Side-chain replacements in a minibinder against Acidithiobacillus ferrooxidans ribonuclease H

The target is ribonuclease H from Acidithiobacillus ferrooxidans: MPEKIIELFTDGGCRGNPGIGAWGVWLRLAGQERVLWGFVPETTNNRMELTAALRGLEALKRPSAVRVISDSRYLRDGMTQWLAGWQRRGWRTAGGDAVKNRDIWELLAAVAARHQVQWEWVRGHSGHIENERVDALLNRVMDQYAAGGQAREGEGWL

The starting binder is: MKKELKEDVLVAVFDKLDSGKYTSKELLVRLLVKFKGNPNIDDVIEILEELFKESDEDEKKFIKEITKVFKERKKKGNLDLKELKKEVQ

The predicted pose of the binder on its target:
């Protein structure tokens, strides 16, 4: 029998780019849910988008069927189109440049390999309610921790 | 055929967006100049146009105008960033 698929609604964002940032993931399975988030005092949008997916997949204790739903084309295209070539080329792009954010990409590739992951893209700010709720979480996290200047993580509520 | 070129263009776009330095129009011009020597520049332009198809009408009009000027300047062998920007003002 096909088992239930875990949904990970991931989002990352930054104020000033680089600048303060946050990542969030809403994990959902069969009416159960968890919300994880982090604040980072200096980062970029791309790093936060990757970190959200990484931390969501890391939270899964067993090999699982997973849908990662994100508004990041960088995340989706990297995981579905570019990763194999990057690994084959020693983490250089086809044009020969060093791949940025390799540190996070390597961790993400390793954790994603433990699961059966479908990488799905949704357009941000387009009425996708789950994406918008995670986006709202990011803003609350950044509002709350901006003045402290220190990385933080937690579990929370949407 | 086009897969490696598409990777190069898209990675460059996302890296430059992540730098926070450029407006959409500045980004577009800088990408055209970056790829000006590529033998498949028409494919590069197509990829960039696809990326901007969801933009407002001003940005869509800008990409059409700047790619036209870019192609004309390339034929003359005189591509430079300041000159390219001026042609679309």
């Amino acid at each position: 029998m096909p088992e239930k698929i875990i949904e990970l609604f991931t989002d990352g964002g930054c104020r000033g780019n680089p600048g303060i940032g946050a990542w969030g993931v809403w994990l959902r399975l069969a009416g159960q849910e968890r919300v994880l988030w982090g604040f980072v005092p200096e980062t970029t949008n791309n790093r936060m988008e990757l970190t959200a997916a990484l931390r969501g997949l890391e939270a899964l204790k067993r090999p699982s069927a997973v849908r990662v739903i994100s508004d990041s084309r960088y995340l989706r295209d990297g995981m579905t189109q570019w990763l194999a070539g990057w690994q084959r080329r020693g983490w250089r792009t086809a044009g020969g440049d060093a791949v940025k954010n390799r540190d996070i990409w390597e961790l993400l590739a390793a954790v994603a390999a433990r699961h059966q992951v479908q990488w799905e893209w949704v357009r941000g700010h387009s009425g996708h309610i789950e994406n918008e709720r995670v986006d709202a979480l990011l803003n609350r996290v950044m509002d709350q921790y901006a003045a402290g200047g220190q990385a933080r993580e937690g579990e929370g509520w949407l | 055929m086009k897969k490696e070129l598409k990777e190069d263009v898209l990675v460059a776009v996302f890296d430059k967006l992540d730098s926070g330095k450029y407006t959409s129009k500045e980004l577009l011009v800088r990408l055209l100049v970056k790829f000006k020597g590529n033998p498949n520049i028409d494919d590069v332009i197509e990829i960039l146009e696809e990326l901007f198809k969801e933009s407002d009408e001003d940005e869509k009009k800008f990409i059409k105008e700047i790619t036209k000027v870019f192609k004309e300047r390339k034929k003359k062998g005189n591509l430079d960033l300041k000159e390219l920007k001026k042609e679309v003002q």

All structures and binding outcomes described here are computed rather than measured.

1. With threonine in place of Asp15 and phenylalanine in place of Ser19, the binder ranks far worse than the starting design. Originally, Asp15 rests against target Lys100 and Ser19 grazes target Asn17. The mutant cannot be placed reliably on the target, and neither replacement can be blamed separately.

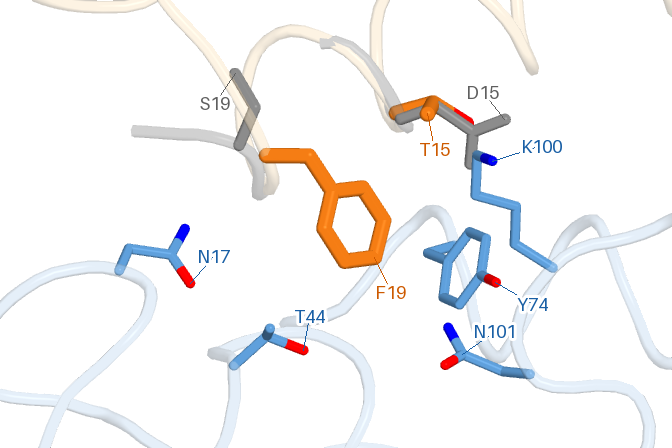
Binder Phe19 and Thr15 in place of Ser19 and Asp15, with old side chains gray, new ones orange and target residues, including Asn17 and Lys100, blue. Throughout, dashed lines are the polar contacts of just the one model drawn; the text goes by what most predictions agree on, which may be fewer bonds.

2. Alanine in place of Lys3, aspartate in place of Glu4 and tyrosine in place of Phe14 improve predicted binding, and all are carried forward. Within the binder's first helix, Ala3 makes no lasting contact and Asp4 still touches target Ala94. Tyr14 keeps the packing against target Arg73, Tyr74 and Trp82, loses a backbone hydrogen bond to Asn46 and gains a hydrogen bond to Asp77. Its hydroxyl plausibly contributes, although binder Ser55 and Glu59 also acquire polar contacts with target Arg73.

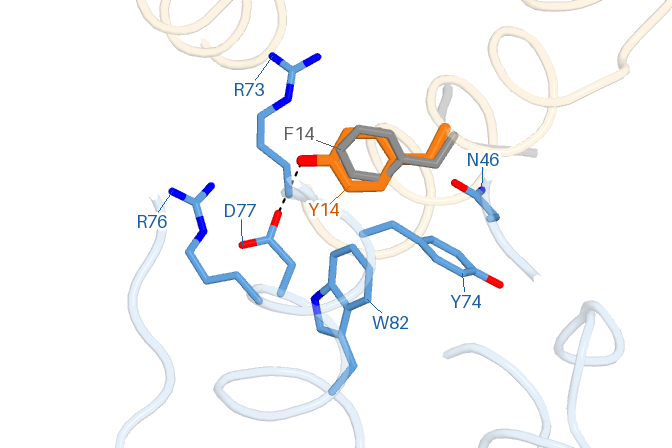
Tyrosine in place of binder Phe14, with target Arg73, Tyr74, Asp77 and Trp82.

3. A mutant with methionine in place of Asp8, methionine in place of Leu51 and leucine in place of Thr67 ranks worse than the best design so far. Binder Met8 exchanges hydrogen bonds to target Thr93 and Gly95 for packing against Gly95. Binder Met51 only brushes target Arg73, where leucine packed, and Leu67 stays outside the interface. Either loss could matter.

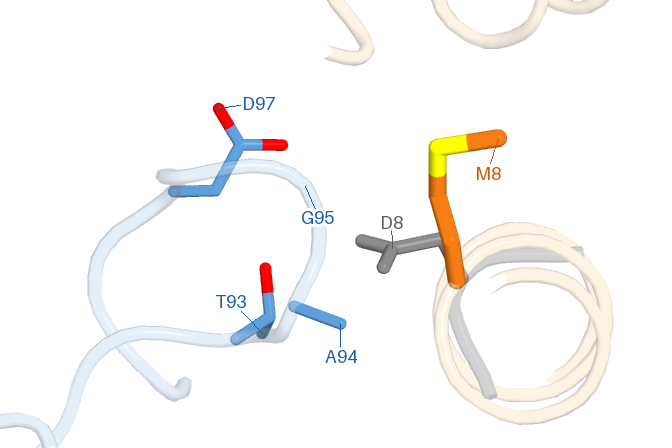
Methionine in place of binder Asp8, with target Thr93, Ala94, Gly95 and Asp97.

4. Glutamate in place of binder Asp15 is expected to hurt slightly, despite a new salt bridge to target Lys100. Binder Lys21 and Arg30 now lie near that lysine, and binder Val11 leaves target Thr93, so repulsion and lost packing may outweigh the gain.

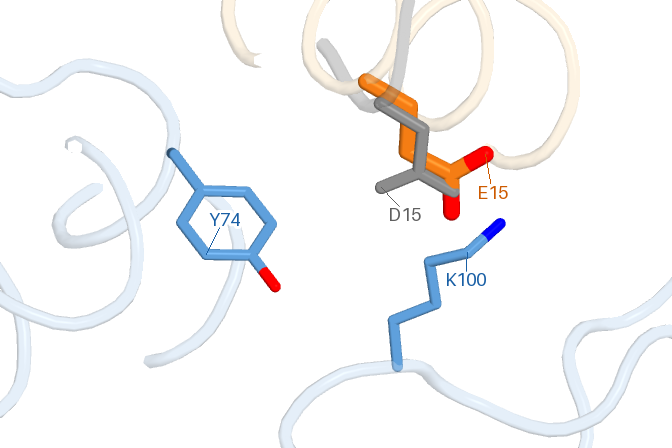
Glutamate in place of binder Asp15, with target Tyr74 and Lys100.

5. With valine in place of Ser24, valine in place of Phe35 and glutamate in place of Lys82, the binder ranks slightly better and becomes the best design so far. None of the new residues steadily touches the target. Binder Asp8 gives up its hydrogen bond to target Thr93 but settles against Ala94, away from the like charge of Asp97, suggesting an indirect benefit.

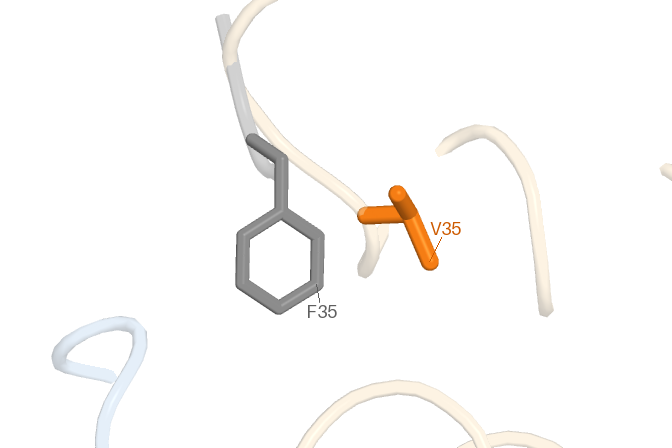
Valine in place of binder Phe35, with the old binder overlaid on the new pose.

6. Predicted binding is reduced by tyrosine in place of Leu17 together with tryptophan in place of Glu59. Binder Tyr17 reaches target Asn17 and Asn45, but neutral Trp59 cannot keep the salt bridge to target Arg73. The bridge from binder Lys34 to target Asp97 also disappears, and these charge pairs may be worth more than the new contacts.

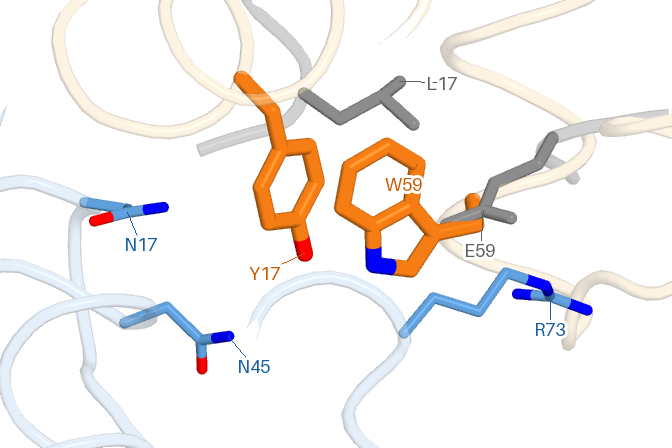
Binder Tyr17 and Trp59 in place of Leu17 and Glu59, with target Asn17, Asn45 and Arg73.

7. The mutant carrying phenylalanine in place of Tyr14, lysine in place of Arg30 and phenylalanine in place of Leu51 underperforms in silico. Binder Phe14 retains most of the ring's packing but, lacking a hydroxyl, loses target Asp77. Binder Lys30 makes no stable contact, while Phe51 engages target Arg73. This supports a role for the hydroxyl without isolating it.

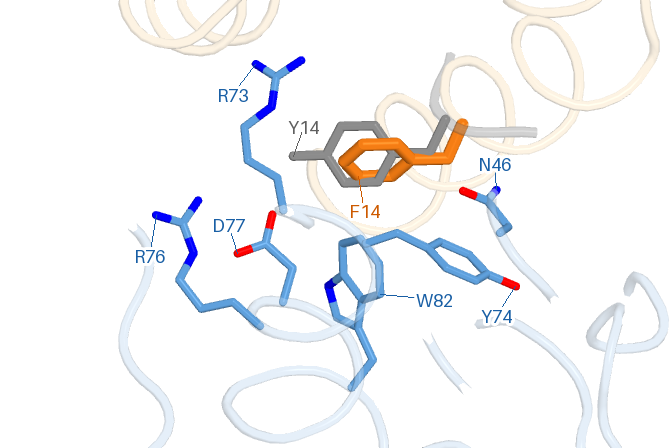
Phenylalanine in place of binder Tyr14, with target Arg73, Tyr74, Asp77 and Trp82.

8. Leucine in place of Glu7, glutamate in place of Asp8 and glutamine in place of Asp15 are together expected to hurt greatly. Binder Glu7 normally forms a salt bridge with target Arg89 and hydrogen bonds with Trp86 and the Ala94 backbone, none of which a leucine side chain can supply. No dependable complex emerges, so that explanation is tentative.

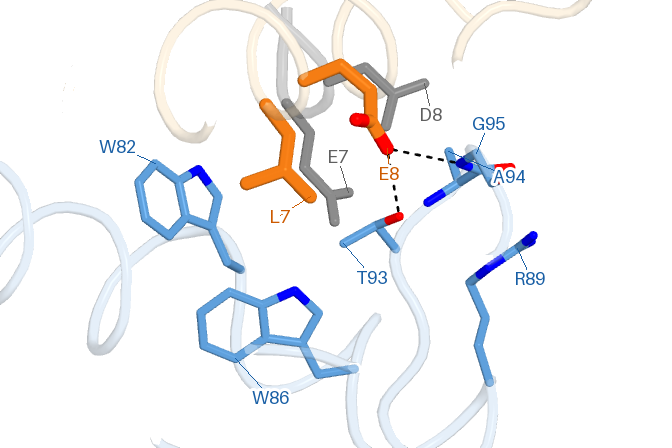
Binder Leu7 and Glu8 in place of Glu7 and Asp8, with target Trp86, Arg89, Ala94 and Gly95.

9. Valine in place of binder Glu7, as the sole replacement, ranks far worse. Valine lies against target Trp82 and Trp86, but the glutamate's polar bonds vanish and the binder shifts. Binder Asp4 takes up the salt bridge to target Arg89 without rescuing the design, which suggests that the precisely placed carboxylate matters more than nearby charge.

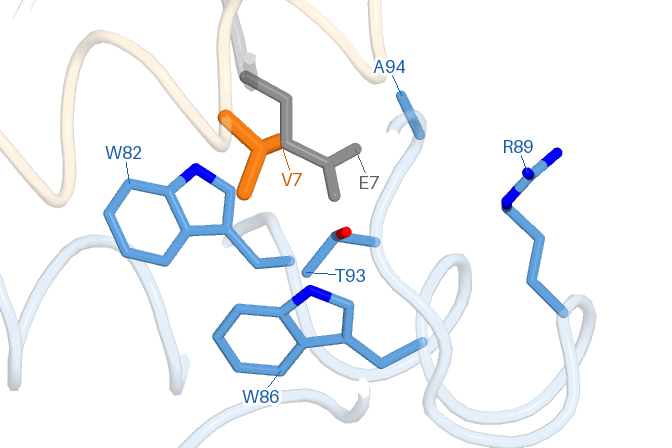
Valine in place of binder Glu7, with target Trp82, Trp86 and Arg89.

10. With tyrosine in place of Asp8, glutamine in place of Tyr14 and alanine in place of Lys34, the binder is predicted to bind far worse, and its position is uncertain. The replacements remove the side chain that bonds to the target's Gly95 backbone, the ring beside target Tyr74 and Trp82, and the charge paired with target Asp97. Any of these losses could contribute.

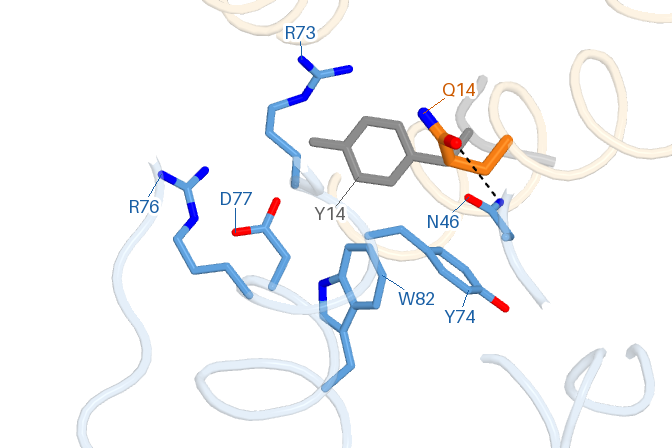
Glutamine in place of binder Tyr14, with target Tyr74, Asp77 and Trp82.

11. Histidine in place of Ser19, tryptophan in place of Glu54 and aspartate in place of Ser55 sharply reduce predicted binding. Binder position 19 switches from target Asn17 to Lys100. Binder Trp54 still meets target Arg73 but loses the salt bridge to Arg76, packing against Trp121 and a backbone hydrogen bond to Arg123. Binder Asp55 trades the serine's hydrogen bonds for a salt bridge to target Arg123, apparently too little compensation.

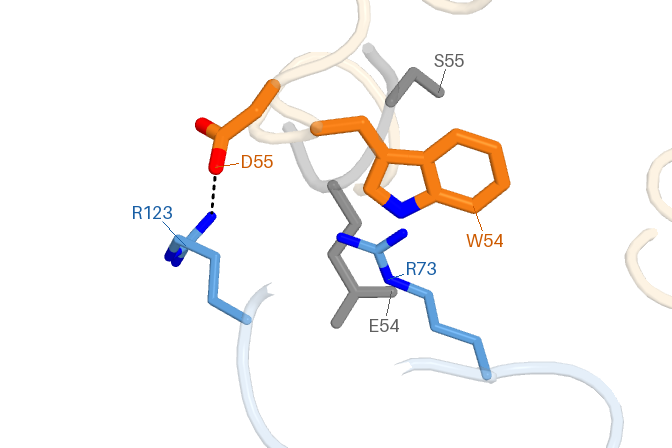
Binder Trp54 and Asp55 in place of Glu54 and Ser55, with target Arg73 and Arg123 and the old binder overlaid on the new pose.

12. A mutant combining valine in place of Glu7, leucine in place of Val11 and aspartate in place of Glu59 ranks far worse and yields no trustworthy complex. Valine at binder position 7 is already very costly alone, so little can be inferred about enlarging Val11 beside target Trp82 or shortening Glu59 opposite target Arg73.

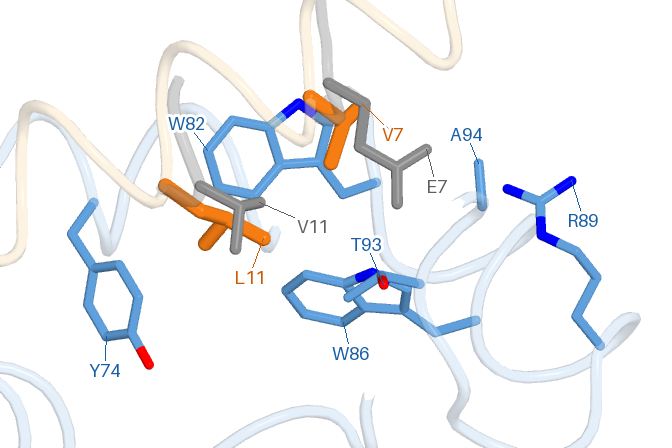
Binder Val7 and Leu11 in place of Glu7 and Val11, with target Trp82, Trp86 and Arg89.

13. Given phenylalanine in place of Glu7, threonine in place of Ser19 and lysine in place of Glu59, the binder underperforms severely in silico. Its contacts cannot be assigned reliably. Losing the Glu7 carboxylate is again a likely cause, and the charge reversal at binder position 59 may add repulsion from target Arg73.

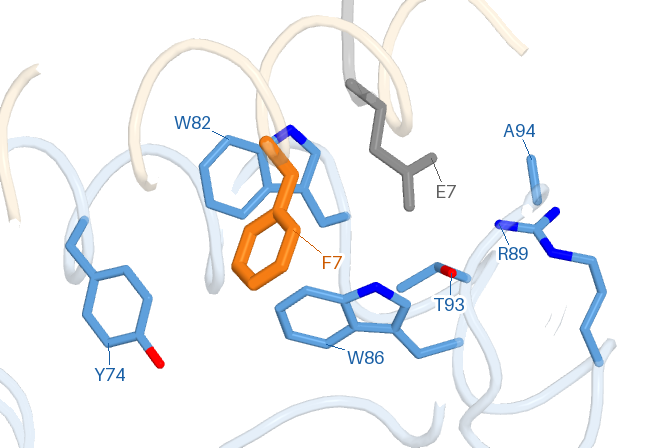
Phenylalanine in place of binder Glu7, with target Trp82, Trp86 and Arg89.

14. Glutamate in place of Val33 and leucine in place of Lys85 are expected to help slightly, and both are kept. These positions, in the binder's second and fifth helices, lack persistent target contacts before and after. Any benefit seems indirect, as binder Asp18 gains a hydrogen bond to target Asn17 and binder Arg30 a salt bridge to target Asp97.

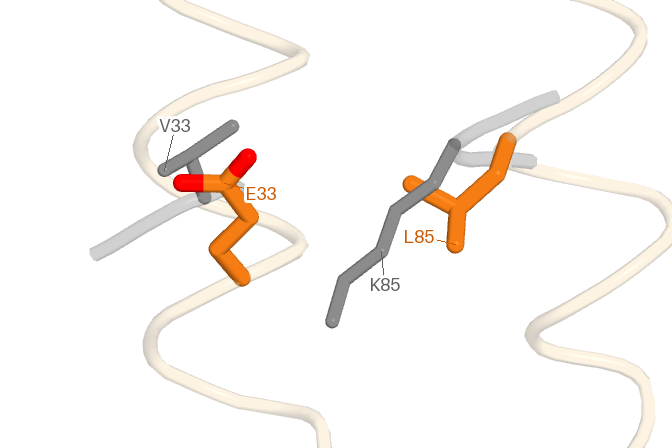
Binder Glu33 and Leu85 in place of Val33 and Lys85, with the old binder overlaid on the new pose.

15. Methionine in place of binder Asp8, now alone, slightly outperforms the best design so far in silico and is retained. Hydrogen bonds to target Thr93 and Gly95 give way to packing along Ala94 and Gly95, while binder Lys36 bonds to the Gly95 backbone. A flexible nonpolar chain appears to suit this loop, so the setback in mutant 3 probably reflects its other replacements or its different background.

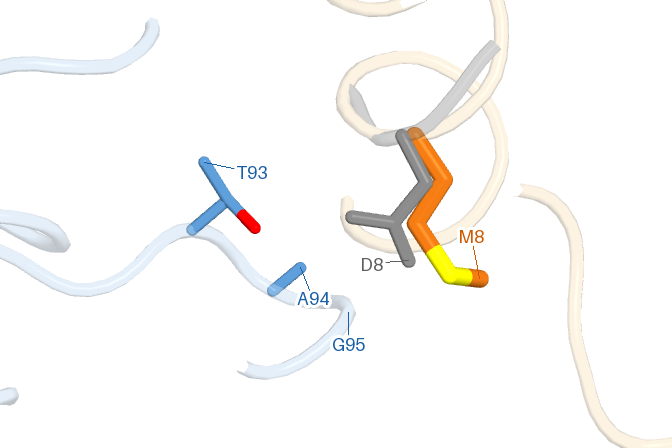
Methionine in place of binder Asp8, with target Thr93, Ala94 and Gly95.

16. Glutamate in place of binder Lys53 leaves predicted binding essentially unchanged and is not adopted. Both residues hydrogen-bond to target Arg123 through their backbone, which may explain why the charge matters so little.

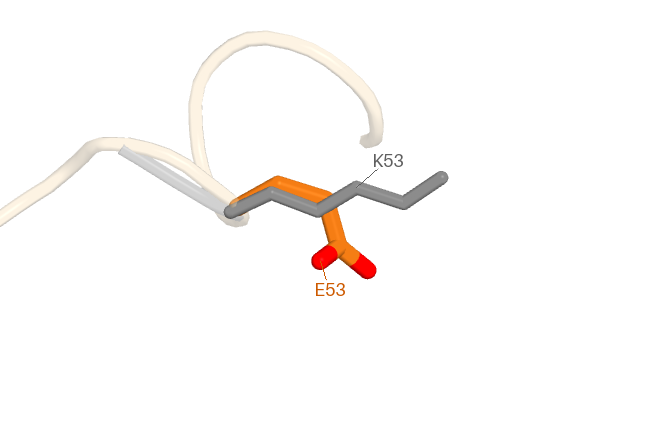
Glutamate in place of binder Lys53, with no target residue near enough to draw.

The best design overall is mutant 15, which ranks far better than the start and has a confidently predicted interface. It carries the new residues Ala3, Asp4, Met8, Tyr14, Val24, Glu33, Val35, Glu82 and Leu85.

Its sequence is: MKADLKEMVLVAVYDKLDSGKYTVKELLVRLLEKVKGNPNIDDVIEILEELFKESDEDEKKFIKEITKVFKERKKKGNLDLEELLKEVQ

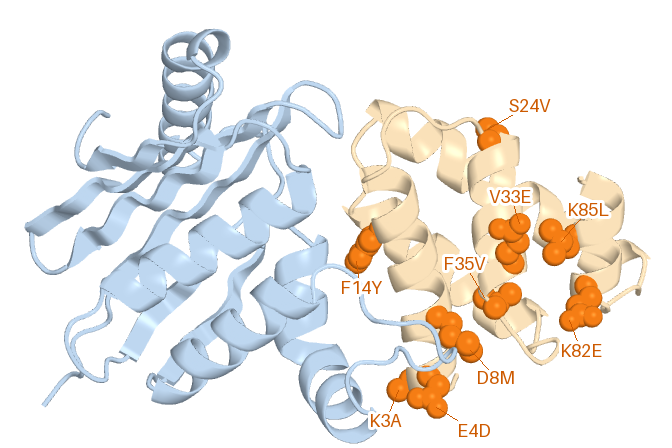
The final complex, with the target pale blue, the binder pale orange and side chains that differ from the start as orange spheres.

The predictions favor a binder whose first helix presents glutamate at position 7 to target Trp86, Arg89 and Ala94, and tyrosine at position 14 to target Arg73, Tyr74, Asp77 and Trp82. Methionine at position 8 offers a small advantage in the final background, and aspartate is slightly preferred to glutamate at 15. Binder Leu10 and Val11 cover target Trp82, and binder Asp18 hydrogen-bonds to target Asn17 and Thr44 through Asn46, although their contributions are not tested separately.

Beyond that helix, the models favor complementary polar side chains: binder Lys34 opposite target Asp97, binder Glu54 opposite target Arg76, and binder Ser55 and Glu59 opposite target Arg73. That evidence comes only from combined replacements, which also caution against tryptophan at positions 54 and 59. The clearest thing to avoid is a hydrophobic side chain in place of binder Glu7, since every mutant carrying one is predicted to bind far worse.